# Nanobody variants against large ribosomal subunit protein bL17

Target, large ribosomal subunit protein bL17: MNAVKKARKFGRERNQRRAFLRSLAVSLIARGKIKTTLARAKELRPVAERLVTRAKRSENPVLAHRDARRFLPKEAAAKLVKEIAPRYGTRNGGYTRIIKLNRRSGDASRMAFIEFV

Starting nanobody, numbered sequentially: QVQLVESGGGLVQPGGSLRLSCAASGFTFETSYDIDMGWFRQAPGQGLEAVAAIDLFIGDTYYADSVKGRFTISRDNSKNTLYLQMNSLRAEDTAVYYCAAGDYEDFGSTDANVYWGQGTLVTVSS

Here is the predicted structure of the unmutated complex.
Amino acid sequence: MNAVKKARKFGRERNQRRAFLRSLAVSLIARGKIKTTLARAKELRPVAERLVTRAKRSENPVLAHRDARRFLPKEAAAKLVKEIAPRYGTRNGGYTRIIKLNRRSGDASRMAFIEFV
Amino acid sequence: QVQLVESGGGLVQPGGSLRLSCAASGFTFETSYDIDMGWFRQAPGQGLEAVAAIDLFIGDTYYADSVKGRFTISRDNSKNTLYLQMNSLRAEDTAVYYCAAGDYEDFGSTDANVYWGQGTLVTVSS
């Protein structure tokens, strides 16, 4: 048992970070391709790649779905496990692609597509 | 069942370095979605203090202000082992260091389902 005040601060930052990446991942899974800032696409890519890898490595789809639900809501987890991950049975990595776009405005964030390939 | 075994503690002079290890079993780092791990410490007569944490899935790390720049948390998925590299050690770093693992919502709370190792003693003294 511990009453660690500094760990509470860790928890808030971690929760905010996970919620942000979860939202992007859900959008990518639902649509297959999303437009966002280049920075956001780069942050999402390793998460999306890891989600596919873990879904592929599971020999039991029920367990894969339950495990994915630890990060993803029900519908996104189901689509990842049942539809997206099976596409890549013969591929090891490289499940996403980032396509850089022109800037939205002068000094604004550069936009990009991120998509499952 | 989850088990955590720390090692690497010992006696070191101020300014020295140590690397702590925490071998985990009962789950795998590579397949975890929402497990965080971290290092906590307890100096004699003091309460438990969070030192560093890592989100095993996202990969982000977090540090207490007192150790930022001196300590580095890391992991090796192939060995299922968590590390704490402690540099520029000071007398106030003397404590028993514990490895911990738990769900991200519970990690860092007082009543969470958090698994603890037995601890490893670090003594920083001349």

Every structure and every effect on binding reported here came from computation, not experiment.

## G to I at position 102, A to G at position 112

Neither G102 nor A112, both in the binder's CDR3, had a consistent contact with the target. Computed binding went up sharply, and the variant became the current lead.

The binder shifted, with I102 resting against target A7 and G112 grazing target R8. Binder A50, I58 and Y104 gained contacts with target K9, V47 and R8, respectively, while binder Y33 lost target F71 and binder Y104 lost target N15. Isoleucine plausibly supplied a nonpolar partner for the helical alanine, although neither change was tested alone.

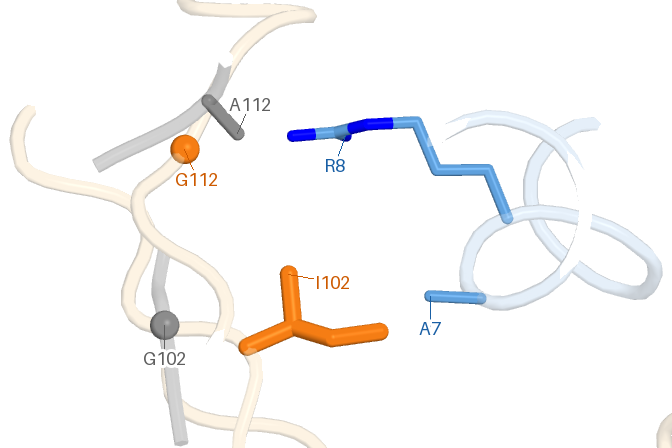
G to I at position 102 and A to G at position 112 near target A7 and R8, with old side chains gray, new ones orange and target residues blue. Here and below, any dashes link polar atoms that lie close in one sampled model; only those that persist from model to model count as bonds in the text.

## D to N at position 55, F to V at position 57, Y to L at position 104, V to I at position 114

In CDR2, D55 formed salt bridges with target R14 and R18, while F57 lay against target V47, R50, L51, R54 and F71. In CDR3, Y104 touched target R8 and R14, and V114 touched target V4 and A7.

The changes were predicted to impair binding severely. No reliable binding geometry emerged, perhaps because a negative charge and two aromatic rings were removed together.

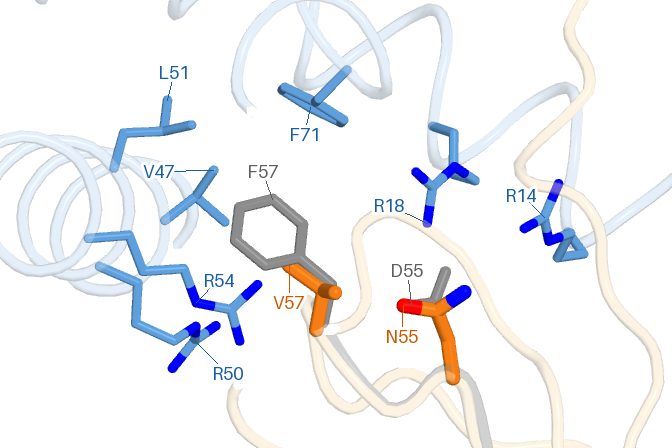
F to V at position 57 and D to N at position 55, overlaid on the earlier pose near target R14, R18 and F71.

## Y to F at position 33, F to Y at position 57

Y33 in CDR1 contacted target R54, D67 and R70 and shared a backbone hydrogen bond with target R18. Binder F57 occupied the patch around target L51.

This variant was expected to be a much weaker binder and could not be placed confidently. Adding a hydroxyl in a nonpolar patch, or removing one near target D67, may have been responsible.

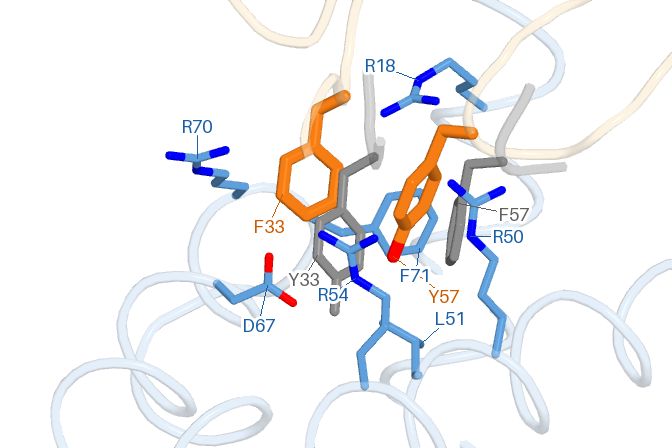
Y to F at position 33 and F to Y at position 57, near target L51, D67 and F71.

## D to I at position 55, T to D at position 110

Binder D55 paired with target R14 and R18, whereas T110 in CDR3 only brushed target R8. The predicted effect was strongly negative, leaving the binder's placement uncertain. Isoleucine cannot offset arginine's charge, which made the lost salt bridges the likelier cause.

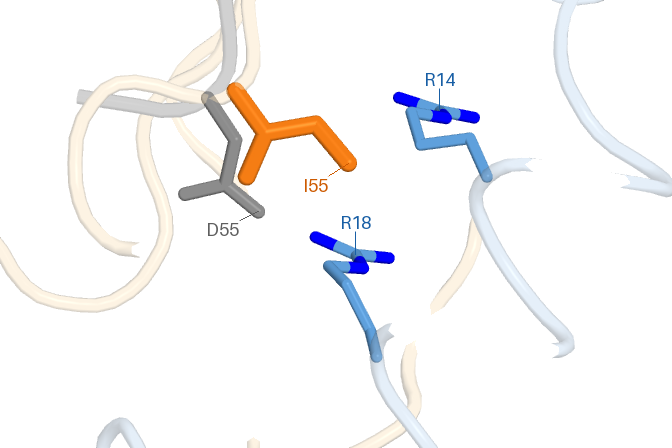
D to I at position 55, beside target R14 and R18.

## D to L at position 36, G to L at position 108

D36 in CDR1 formed a salt bridge with target R14, and G108 in CDR3 had no regular partner. The pair was predicted to stabilize the complex and was carried forward.

L36 still lay against target R14, while L108 gained packing and a backbone hydrogen bond with target N15. Among other adjustments, binder Y33 regained target F71. The added contacts apparently outweighed the lost salt bridge, and leucine may suit the hydrocarbon portion of arginine.

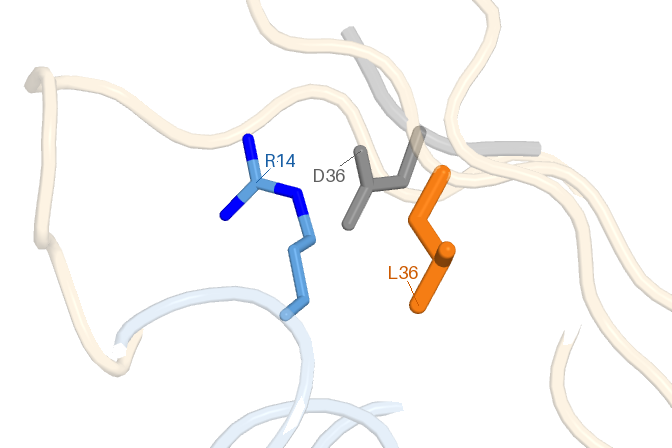
D to L at position 36, beside target R14.

## F to M at position 57, F to Y at position 107

Binder F57 covered the patch around target L51. F107 in CDR3 contacted target R18, A19, R22 and F71, with a backbone hydrogen bond to R18.

Computed binding went down steeply, and no dependable pose was found. Flexible methionine may have replaced the flat ring poorly, though the added hydroxyl could also have contributed.

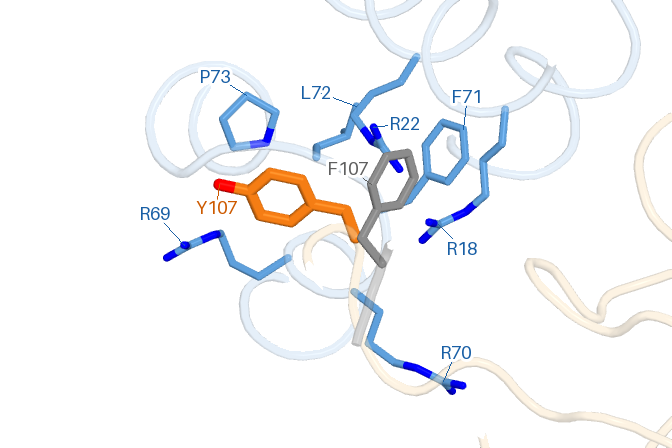
F to Y at position 107, near target R18, R22 and F71.

## T to S at position 28, D to E at position 103, D to R at position 111, N to I at position 113

In CDR3, D103 and D111 lightly touched target R70 and V4, respectively. Binder T28 and N113 made no lasting target contact.

The predicted effect was positive, and this variant became the current lead. None of the new residues engaged the target consistently, so the contacts did not explain the gain.

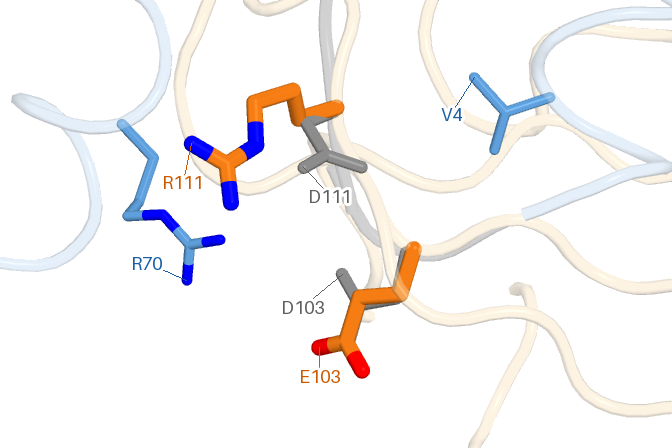
D to R at position 111 and D to E at position 103, with target V4 and R70.

## F to V at position 57, Y to L at position 62

Both rings belonged to CDR2, with F57 on the patch around target L51 and Y62 against target F10, E13 and R14. Replacing them was predicted to destabilize the complex greatly. The pose was unresolved, possibly because the smaller aliphatic side chains covered too little of either surface.

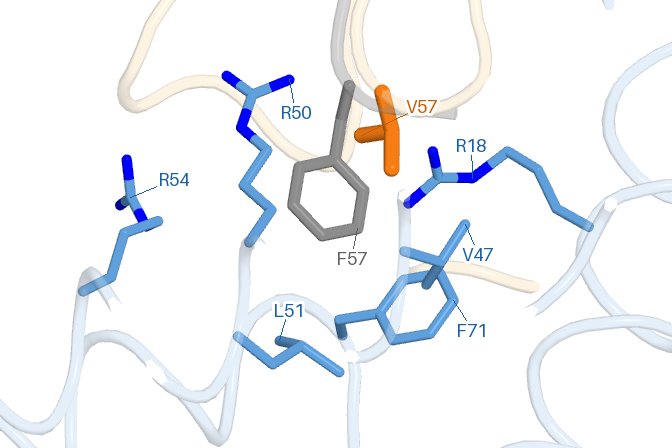
F to V at position 57, near target V47, L51 and F71.

## D to S at position 55, Y to N at position 62

Binder D55 bridged target R14 and R18, and binder Y62 also leaned on target R14. Computed binding fell far below that of the current lead, with no trustworthy placement. The small, neutral replacements probably supplied neither the charge nor the surface that these arginines favored.

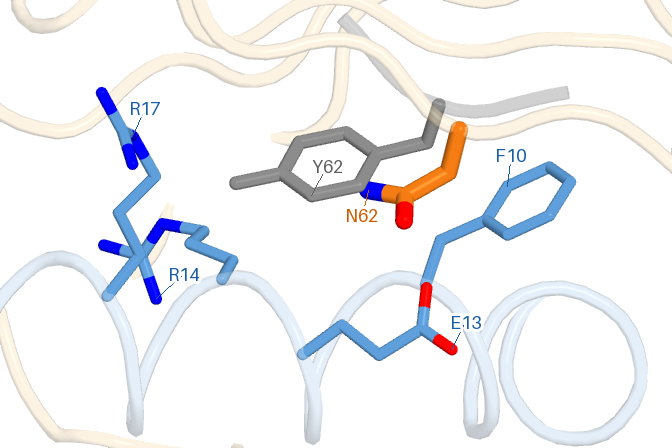
Y to N at position 62, near target F10, E13 and R14.

## T to Q at position 31, Y to N at position 62

T31 in CDR1 grazed target R54, while binder Y62 spanned target F10, E13 and R14. The variant was expected to be a far weaker binder.

Q31 kept the marginal contact. N62 retained target F10 and E13 but lost R14, and binder D55 also stopped packing there, although binder D34 gained a salt bridge to that arginine. Loss of the tyrosine ring seemed the likelier cause.

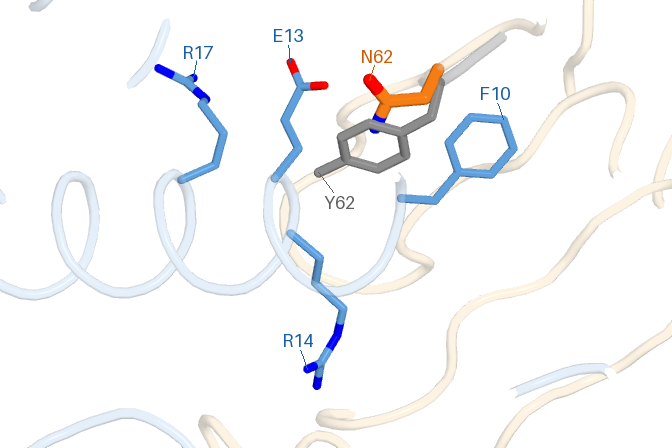
Y to N at position 62, with target F10, E13, R14 and R17.

## F to Y at position 29, D to R at position 34

In CDR1, F29 scarcely reached target R54, and D34 formed salt bridges with target R18 and R70. Together the changes were predicted to impair binding markedly.

Y29 gained contacts with target R54 and R57, but R34 only skimmed target R14 and R18. Binder S32 lost its backbone hydrogen bond to target R54, and binder Y33 lost packing against target R54 and D67. Reversing a charge among arginines probably cost more than Y29 added.

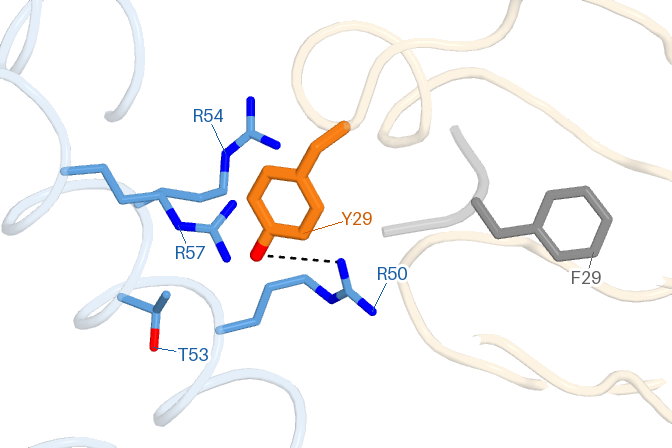
F to Y at position 29 near target R54 and R57, with the old binder overlaid on the new pose.

## F to L at position 29, I to L at position 58

Binder F29 lay at the fringe of target R54, whereas I58 in CDR2 contacted target R17, R18, L21, V47 and F71. Computed binding went down.

L58 kept the same partners, and L29 had no steady one. Binder T31 gained a backbone hydrogen bond to target R54, but binder Y33 and D55 lost packing against target F71 and R14, respectively. The altered side-chain shapes may have disturbed their neighbors.

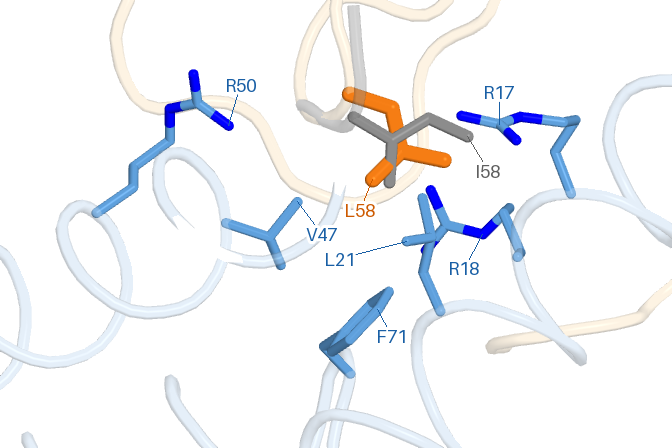
I to L at position 58, near target L21, V47 and F71.

## D to E at position 34, F to L at position 57, D to N at position 60, Y to W at position 62

Binder D34 paired with target R18 and R70, and binder D60 with target R17. The CDR2 rings F57 and Y62 covered the patches around target L51 and F10.

A large destabilization of the complex was predicted, without a credible pose. A lost charge and poorer ring fit were both plausible causes but could not be separated.

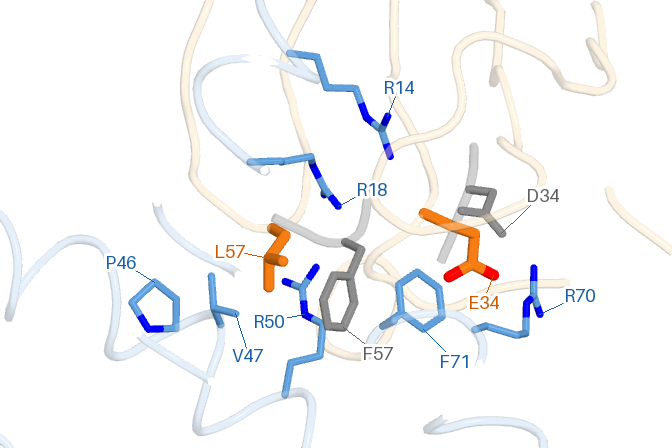
F to L at position 57 and D to E at position 34, near target R18, V47 and R70.

## S to A at position 32, Y to K at position 104

S32 in CDR1 shared a backbone hydrogen bond with target R54, and binder Y104 rested on target R14. The predicted effect was heavily negative, and the binding geometry was uncertain. Since alanine can still form backbone bonds, repulsion between lysine and the target's arginines was the more natural explanation.

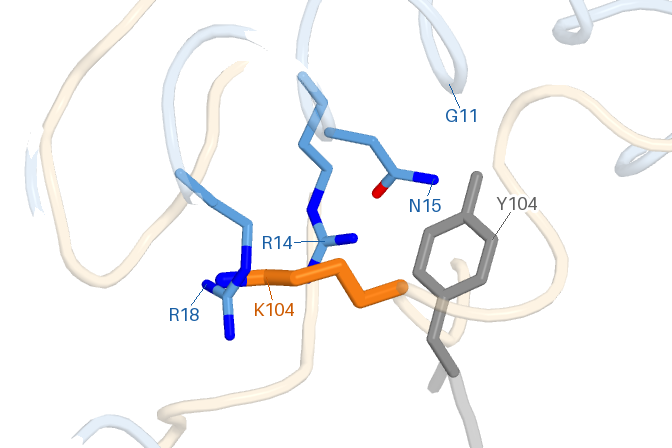
Y to K at position 104, overlaid on the earlier pose near target R14 and R18.

## D to E at position 34, Y to L at position 62, Y to V at position 104, L to I at position 108

Binder D34 bridged target R18 and R70, both tyrosines contacted target R14, and binder L108 held target N15. This variant was expected to bind much more weakly than the current lead.

E34 traded its salt bridges for a backbone hydrogen bond to target R14. L62 lost that arginine, V104 hardly reached it, and I108 released target N15. These accumulated losses suggested that preserving charge or hydrophobicity was insufficient without the matching shape.

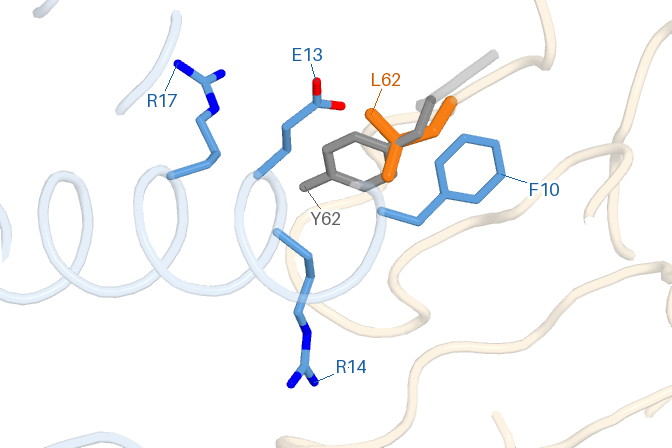
Y to L at position 62, near target F10, E13 and R14.

## E to I at position 30, Y to F at position 33, F to R at position 57, L to I at position 108

Binder E30, F57 and L108 shared backbone hydrogen bonds with target R54, R50 and N15, respectively, and binder Y33 hydrogen-bonded to target D67. Computed binding dropped sharply, and no pose was reliable. Arginine probably suited the nonpolar patch beside target R50 and R54 poorly, though the other changes may have contributed.

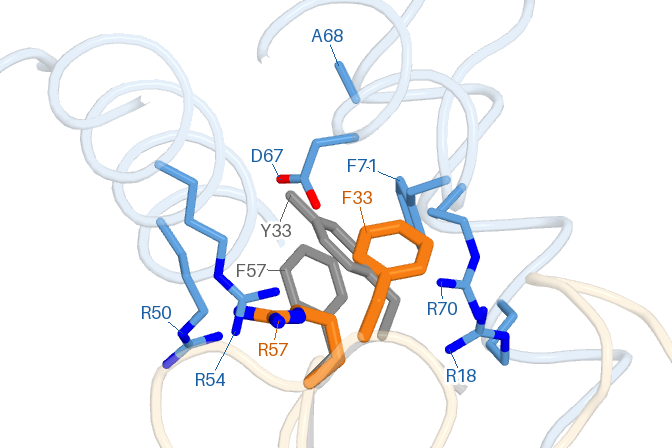
Y to F at position 33 and F to R at position 57, overlaid on the earlier pose near target R50, R54 and D67.

## T to D at position 31, I to Q at position 35, F to W at position 57, F to E at position 107

In CDR1, T31 and I35 made glancing contacts with target R54 and R14, respectively. Binder F57 and F107 both lay against target F71.

The combination was predicted to impair binding greatly and yielded no convincing placement. Tryptophan may have been too bulky, and glutamate would offer little of phenylalanine's nonpolar surface.

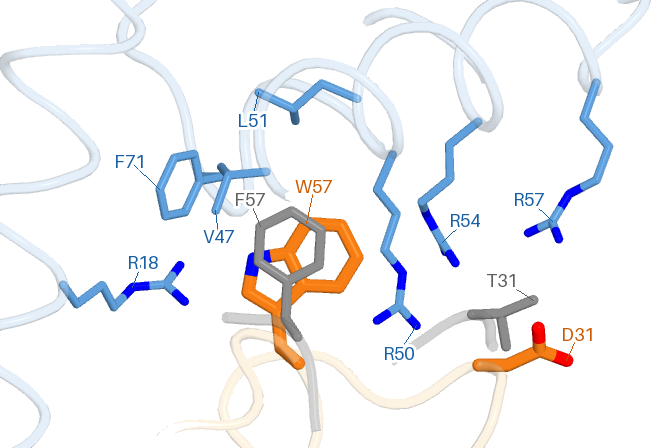
F to W at position 57 and T to D at position 31, near target L51, R54 and F71.

## Final design and target preferences

The best design kept G to I at position 102, A to G at 112, D to L at 36, G to L at 108, T to S at 28, D to E at 103, D to R at 111 and N to I at 113. It had a confidently modelled interface and was expected to be a much stronger binder than the starting nanobody.

Final sequence: QVQLVESGGGLVQPGGSLRLSCAASGFSFETSYDILMGWFRQAPGQGLEAVAAIDLFIGDTYYADSVKGRFTISRDNSKNTLYLQMNSLRAEDTAVYYCAAIEYEDFLSTRGIVYWGQGTLVTVSS

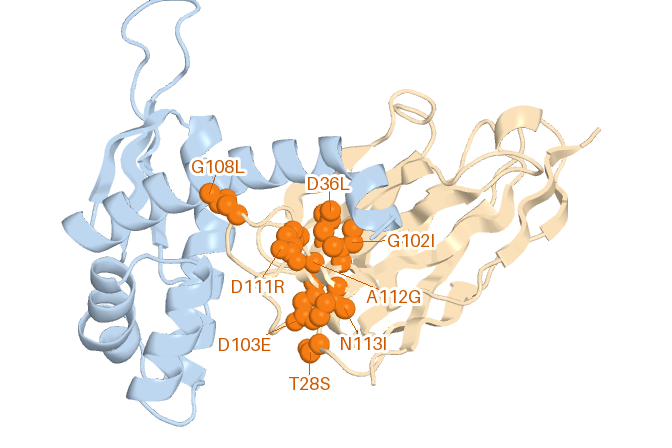
The final complex, with the target pale blue, the binder pale orange and the changed side chains as orange spheres.

Against this arginine-rich helical surface, the predictions favored aspartates at binder positions 34, 55 and 60 for salt bridges. They also favored F57 and I58 on the patch around target V47 and F71, Y62 and Y104 against target R14, and Y33 and F107 beside target F71. Aliphatic side chains at binder positions 36, 102 and 108 accompanied predicted gains. Because changes always came in groups, each assignment remained an inference.

The predictions disfavored every variant that replaced binder F57, neutralized D55, shrank Y62 or Y104, or put a positive charge at position 34, 57 or 104. They favored keeping the aromatic and acidic core and adding nonpolar contacts from previously unengaged CDR3 positions.